Designing a minibinder for a deazaflavin-dependent oxidoreductase

A surface that mixes aromatic rings with arginines and lysines poses a double problem: a partner must shield the rings from water without stranding the charges. Such is the site on this target, a nitroreductase family deazaflavin-dependent oxidoreductase from Nocardiaceae. All structures and binding outcomes here are computed, not measured.

Target sequence: MTIIGRVNHLASTHLAGRARAFSRFHQRRKAQGKGKLLDRFFGAPTFLLTVRGRKSGELRSVPLMLTRRGDDIVVCGSNGGSAKPPPWYLNLRDAGKAAVNVDGAQWEVTARNAEGAERDECWKLLNQTYPHFATYQKLTERVLPVVVLERVPVQH

The starting minibinder, with 64 residues and three helices: ETILEKLMKMPSPEEAYKKAKEMLEAYVEEDRGNFKSEKEYQEMLENARGFAYEIYRNYILGDD

Backbone model:
Amino acid sequence: MTIIGRVNHLASTHLAGRARAFSRFHQRRKAQGKGKLLDRFFGAPTFLLTVRGRKSGELRSVPLMLTRRGDDIVVCGSNGGSAKPPPWYLNLRDAGKAAVNVDGAQWEVTARNAEGAERDECWKLLNQTYPHFATYQKLTERVLPVVVLERVPVQH
Amino acid sequence: ETILEKLMKMPSPEEAYKKAKEMLEAYVEEDRGNFKSEKEYQEMLENARGFAYEIYRNYILGDD
């Protein structure tokens, strides 16, 4: 069963399903011009990442800032400049894959860290979305991971 | 300072969760008149609570 299939199967009763339903409600209200609560909450437009928890095996859904790079999405494991990586990043690194929901559209992605010149390009894009990533990098000794989420083509 | 950043600075993780939950519930309440039934409204309140819990687990507690 795909990650999206698991999410859809559990949407009515599971915490990840409840988070997804609220995210759809927010997206509808945002499209109607009735509020940008989650955008104000995070300081930028957001999407929902669903990834398997590395310890529990249960799906976790987390809102992240939306940075586009062509057909890919780029994310930063900053955790607000904390020395500890955010749990969603550790889960994503372990799973190597996730599902994304962007304004109601859903697809599966693979995850890989950006390195070298690609990282530099992605870092610029991330900071255009949310300039405080550069501030967070100054607050910590760890190099903040930059992750590219590549769309998995639909088979069938 | 973002709302999430303020919540991450609160002295108690449980208080941060309660505050996040209250904020998301209020957002649903603003739309109360647009739900077709009390059941649909109450279900959306539960969805907001689930979303708040995922924020709590992923950003505040640091659990998987």
């Amino acid at each position: 069963m795909t990650i999206i299939g698991r999410v859809n199967h559990l949407a009515s009763t599971h915490l990840a399903g409840r988070a997804r339903a609220f995210s759809r409600f927010h997206q509808r209200r945002k499209a109607q011009g009735k509020g940008k609560l989650l955008d104000r909450f995070f300081g930028a437009p957001t999407f929902l990442l669903t990834v398997r928890g590395r310890k529990s095996g249960e799906l976790r859904s987390v809102p992240l800032m939306l940075t586009r790079r062509g057909d890919d999405i780029v994310v930063c494991g900053s955790n607000g400049g904390s020395a500890k990586p955010p749990p969603w990043y550790l889960n994503l690194r372990d799973a190597g894959k996730a599902a994304v929901n962007v304004d109601g559209a859903q697809w599966e992605v693979t995850a890989r860290n950006a390195e070298g010149a690609e990282r530099d390009e992605c870092w610029k894009l991330l900071n255009q979305t949310y300039p405080h990533f550069a501030t967070y990098q100054k607050l910590t000794e760890r190099v903040l991971p930059v992750v590219v989420l590549e769309r998995v083509p639909v088979q069938h | 300072e973002t709302i999430l950043e303020k919540l991450m600075k609160m002295p108690s993780p449980e208080e941060a969760y309660k505050k996040a939950k209250e904020m998301l519930e209020a957002y649903v309440e603003e739309d109360r008149g647009n739900f077709k039934s009390e059941k649909e409204y109450q279900e959306m309140l539960e969805n907001a609570r689930g979303f708040a819990y995922e924020i709590y687990r992923n950003y505040i507690l640091g659990d998987d």

Each design mutates the incumbent, the best binder so far, and its mutations carry forward only if it takes the incumbent's place.

1. Leucine 7 to tryptophan accompanies asparagine 47 to proline. In helix 1, the leucine touches target Phe41; in helix 3, the asparagine meets target Arg18, Ala21 and Phe22. Predicted engagement of the target wanes sharply, and no reliable pose emerges. Proline may disrupt the helix, but tryptophan's bulk could also contribute.

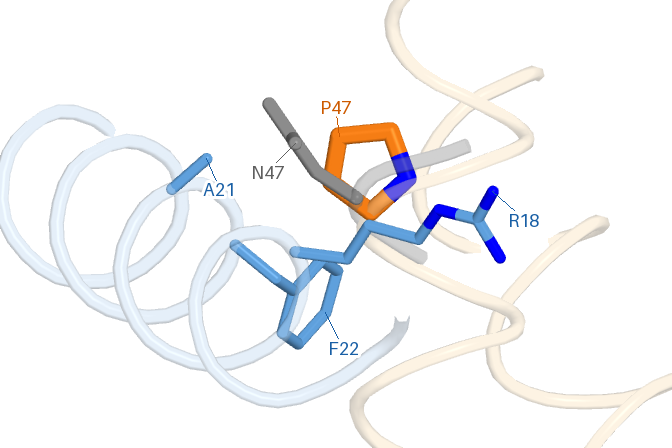
Asparagine 47 to proline beside target Arg18, Ala21 and Phe22, with the old side chain gray, the new orange and target residues blue. In every panel, a dashed line is a polar contact in that particular model; the text counts only contacts that most of the models share.

2. Glutamate 46 to isoleucine and isoleucine 55 to proline both alter helix 3, where the glutamate grazes target Arg18 and Ile55 rests on target Phe41. The result is modelled as a far looser binder than the incumbent. It has no dependable placement; a proline-distorted helix is a plausible cause, though neither mutation is isolated.

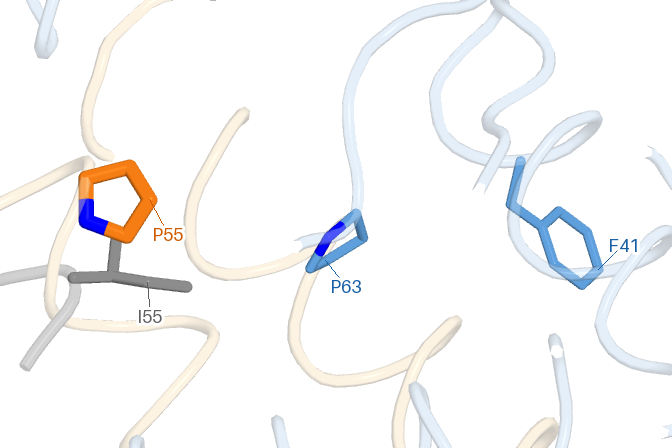
Isoleucine 55 to proline, with target Phe41 and Pro63.

3. Asparagine 47 to aspartate puts a charge against target Arg18, Ala21 and Phe22. The computed binding call is essentially no change, so the incumbent stays. Aspartate keeps those neighbours and forms a salt bridge with Arg18, which perhaps only repays the cost of taking water from the charges.

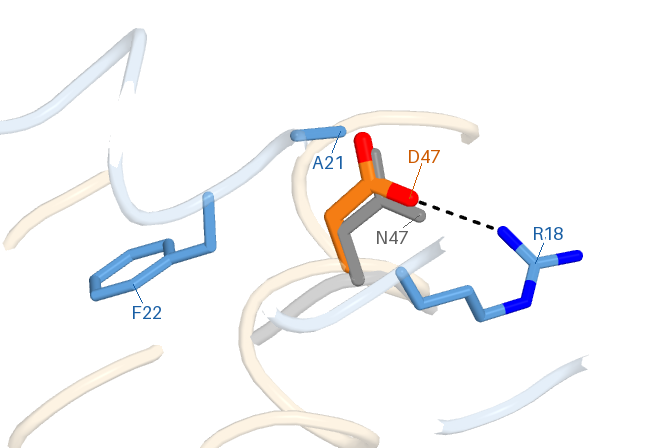
Asparagine 47 to aspartate, with target Arg18, Ala21 and Phe22.

4. Glutamate 30 to tyrosine joins aspartate 64 to phenylalanine. The glutamate, in helix 2, pairs with target Arg29; the terminal aspartate hydrogen-bonds to target Lys55, Ser56 and Arg60. Predicted affinity falls steeply, with no trustworthy pose. Removing acids from beside basic target residues probably hurts, in unknown shares.

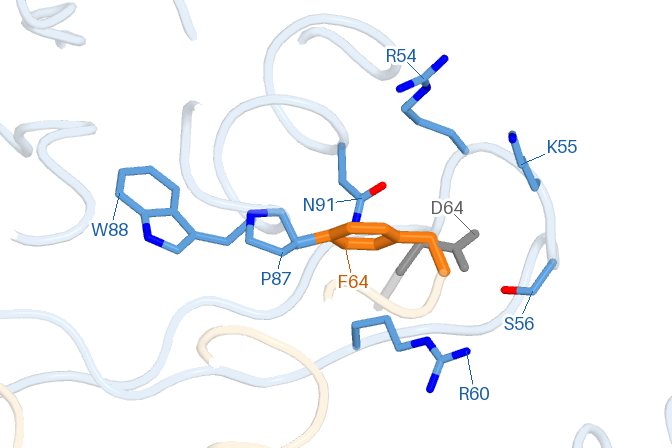
Aspartate 64 to phenylalanine, with target Arg54, Lys55, Ser56 and Arg60.

5. Threonine 2 to asparagine comes with alanine 20 to isoleucine. The threonine, in the opening loop, touches target Phe42; the alanine, in helix 2, has no lasting contact. According to the prediction, the pair makes the binder better at holding the target, and this becomes the incumbent. Binder Asn2 hydrogen-bonds to the target's Phe42 backbone and Tyr130, while binder Ile20 reaches target Phe41. Polar anchoring, fuller burial of the ring, or both could explain the gain.

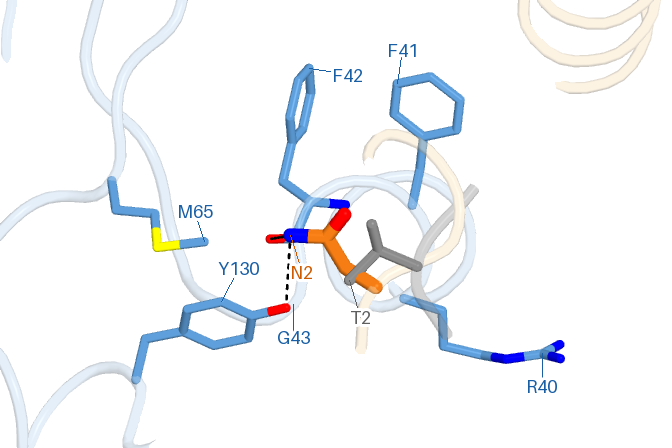
Threonine 2 to asparagine, with target Phe41, Phe42 and Tyr130.

6. Tyrosine 27 to methionine is combined with asparagine 47 to glutamine. From helix 2, the tyrosine lies among target Phe22, Phe25 and Leu37 and hydrogen-bonds to target His26 and Arg29; the asparagine adjoins target Arg18. Modelled engagement weakens greatly, leaving the pose uncertain. Losing the well-embedded ring seems the likelier cause, although the longer amide is not excluded.

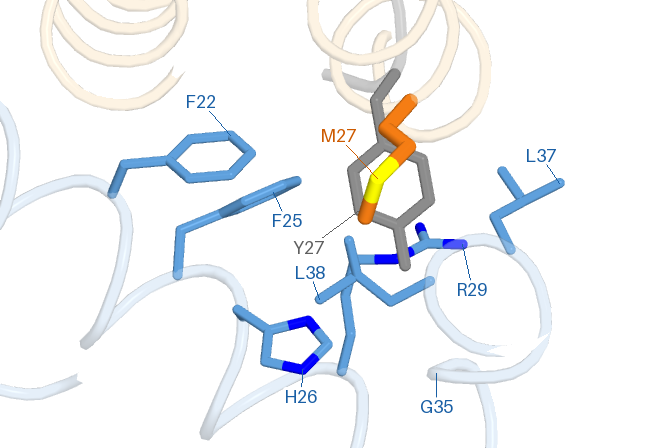
Tyrosine 27 to methionine, with target Phe22, Phe25, His26 and Arg29.

7. Glutamate 5 to methionine replaces a helix 1 residue that hydrogen-bonds to target Tyr130 and Tyr136. The resulting binder is predicted to be looser than the incumbent. Methionine still touches Tyr136 but makes neither bond, suggesting that the tyrosine hydroxyls favor a good acceptor.

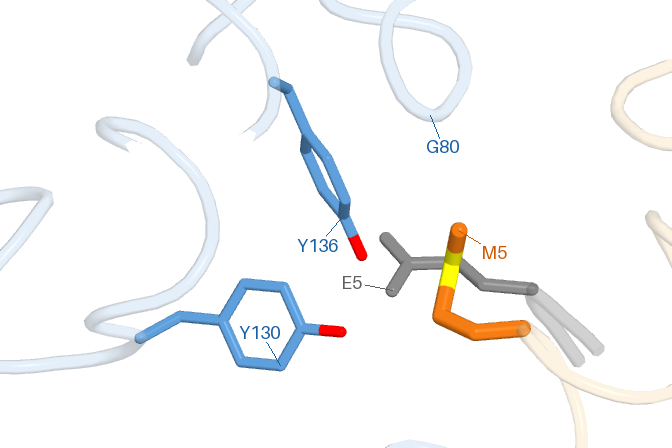
Glutamate 5 to methionine, with target Tyr130 and Tyr136.

8. Glycine 62 to proline changes a tail residue that only brushes target Pro87. The computed binding call is about even, and glycine stays. Proline makes the same glancing contact, so stiffening this spot apparently matters little.

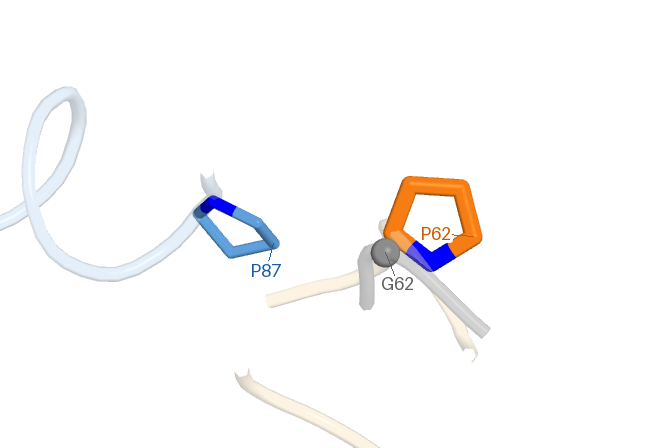
Glycine 62 to proline, with target Pro87.

9. Glutamate 54 to lysine accompanies isoleucine 55 to phenylalanine in helix 3. The glutamate touches target Leu15 and pairs with target Arg60; the isoleucine meets target Phe41, Phe42 and Pro63. Expected affinity falls relative to the incumbent. The binder shifts, setting the lysine against target Leu15, Ala16, Val62 and Pro63, and the new ring against target Phe42 and Met65. Either charge reversal or added bulk could be responsible.

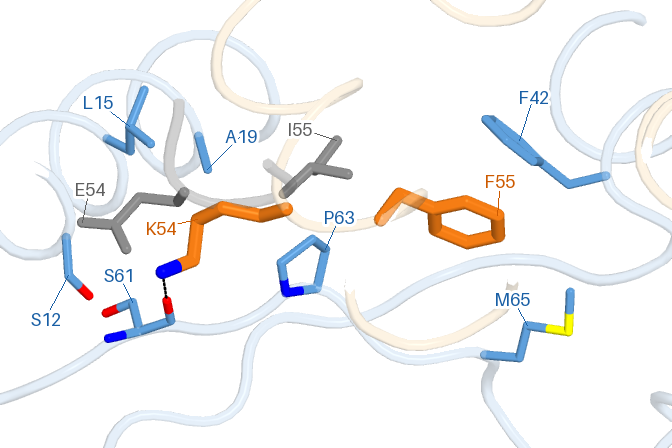
Glutamate 54 to lysine and isoleucine 55 to phenylalanine, with target Leu15, Phe42, Pro63 and Met65.

10. Glutamate 54 to phenylalanine makes the partner of target Arg60 neutral and aromatic. The prediction has the binder far worse at holding the target. The ring contacts target Leu15 and Ala19, but this nonpolar packing apparently cannot replace the salt bridge.

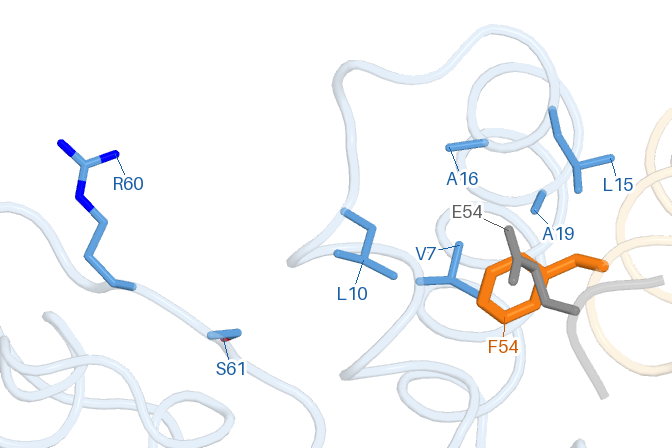
Glutamate 54 to phenylalanine, with target Leu15, Ala19 and Arg60.

11. Glutamate 54 to arginine exchanges the same salt-bridging acid for a base. Predicted engagement drops sharply, and no pose is credible. Repulsion from target Arg60 may contribute, but the missing carboxylate is the explanation common to all three replacements.

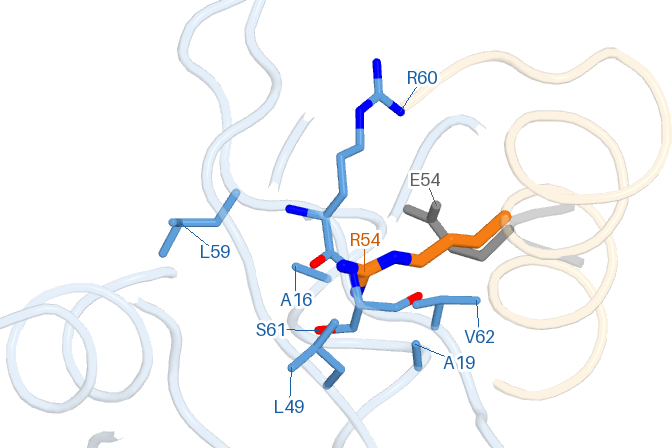
Glutamate 54 to arginine, laid onto the incumbent's pose, with target Ala19, Arg60 and Val62.

12. Asparagine 2 to leucine replaces the amide that bonds to target Phe42 and Tyr130 with a hydrocarbon of similar size. The modelled binder is looser than the incumbent. Leucine touches target Tyr130 and His132 without hydrogen bonds, and binder Ile3 loses its backbone bond to target Phe41. The amide probably helps align the start of the chain.

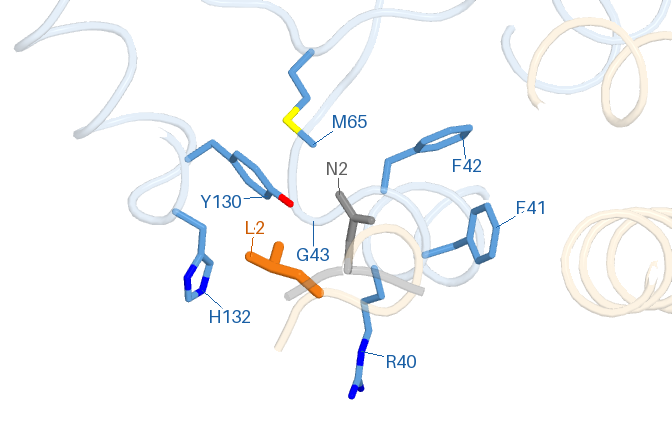
Asparagine 2 to leucine, with target Phe41, Phe42, Tyr130 and His132.

13. Phenylalanine 51 to methionine alters a helix 3 residue lying against target Ala19, Phe22, Phe42 and Pro63. The computed binding call is a gain, giving a new incumbent. Methionine keeps all these neighbours except Phe42, and binder Val28 gains contact with target Phe25. A flexible side chain may let the helices settle more comfortably.

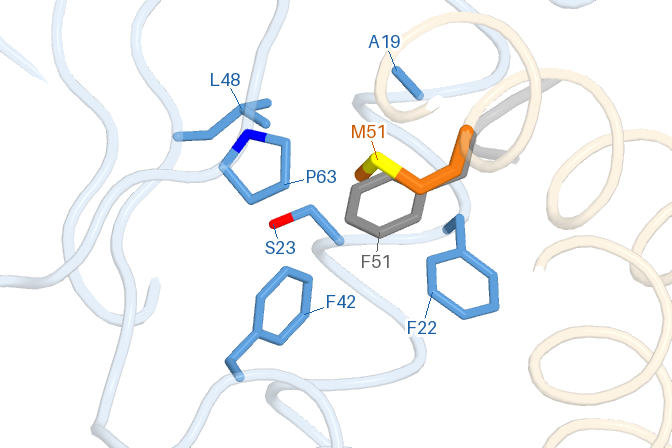
Phenylalanine 51 to methionine, with target Ala19, Phe22, Phe42 and Pro63.

14. Methionine 8 to arginine changes a helix 1 residue resting on target Asn79. Predicted affinity rises, and the mutation joins the incumbent. Arginine hydrogen-bonds to Asn79, plausibly a better match for that amide. Contacts elsewhere also rearrange: binder Tyr27 bonds to the backbone of target Gly35, while binder Glu5 loses its bond to target Tyr130.

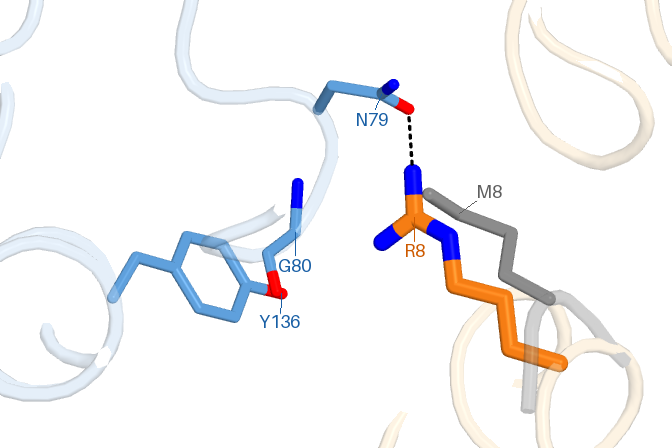
Methionine 8 to arginine, with target Asn79, Gly80 and Tyr136.

15. Leucine 4 to tyrosine alters a helix 1 residue that nestles against target Phe41 and Phe42 and shares a backbone hydrogen bond with the former. By prediction, the binder becomes much worse at holding the target. Tyrosine keeps Phe42 and bonds to the backbone of target Pro63, but gives up Phe41; binder Asn2 also loses target Phe42. The larger side chain probably displaces this segment.

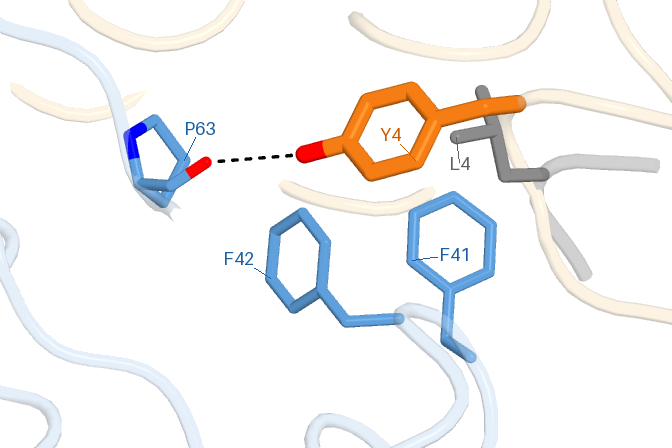
Leucine 4 to tyrosine, with target Phe41, Phe42 and Pro63.

16. Aspartate 64 to tyrosine replaces the terminal residue, which now touches target Lys55 and forms a salt bridge with target Arg54. The resulting binder is expected to be far looser than the incumbent. Tyrosine merely skims target Lys55, Lys84, Pro87 and Leu90. The basic loop appears to need an acidic side chain, consistent with design 4.

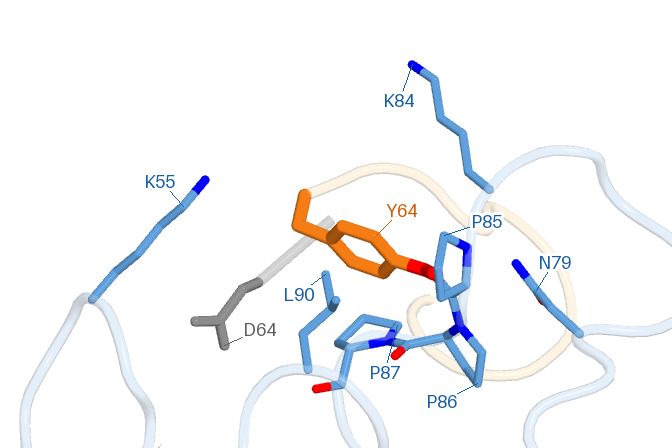
Aspartate 64 to tyrosine, with target Lys55, Lys84, Pro87 and Leu90.

The best overall is design 14, carrying Asn2, Arg8, Ile20 and Met51. It is predicted to bind far better than the starting minibinder, with a confidently modelled interface.

Final sequence: ENILEKLRKMPSPEEAYKKIKEMLEAYVEEDRGNFKSEKEYQEMLENARGMAYEIYRNYILGDD

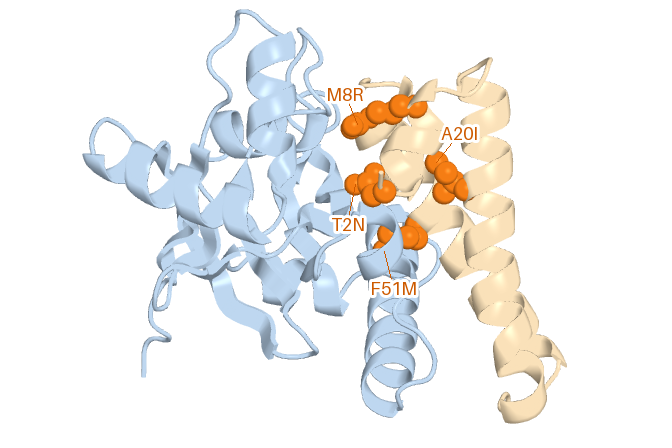
The final complex, with the target pale blue, the binder pale orange and side chains that differ from the start as orange spheres.

The predictions favor a binder that covers the target's aromatic patches with closely fitting side chains. Binder Ile3, Leu4, Leu7, Ile20 and Ile55 surround target Phe41, with Ile3 and Leu4 also bonding to its backbone. Binder Leu24, Tyr27, Val28 and Met51 gather around target Phe22. Leucine is preferred to tyrosine at position 4, and methionine to phenylalanine at 51.

Around this core, the predictions favor matched polar partners: binder Asn2 for the target's Phe42 backbone and Tyr130, binder Glu5 for target Tyr136, and binder Arg8 for target Asn79. Acids are preferred at binder positions 54 and 64, facing target Arg60 and Arg54, although an extra salt bridge from position 47 brings no clear benefit. The changes to avoid are removing those acids and trading hydrogen-bonding groups for nonpolar ones. Paired mutations also argue, less conclusively, against putting proline in helix 3 or replacing binder Tyr27 or Glu30.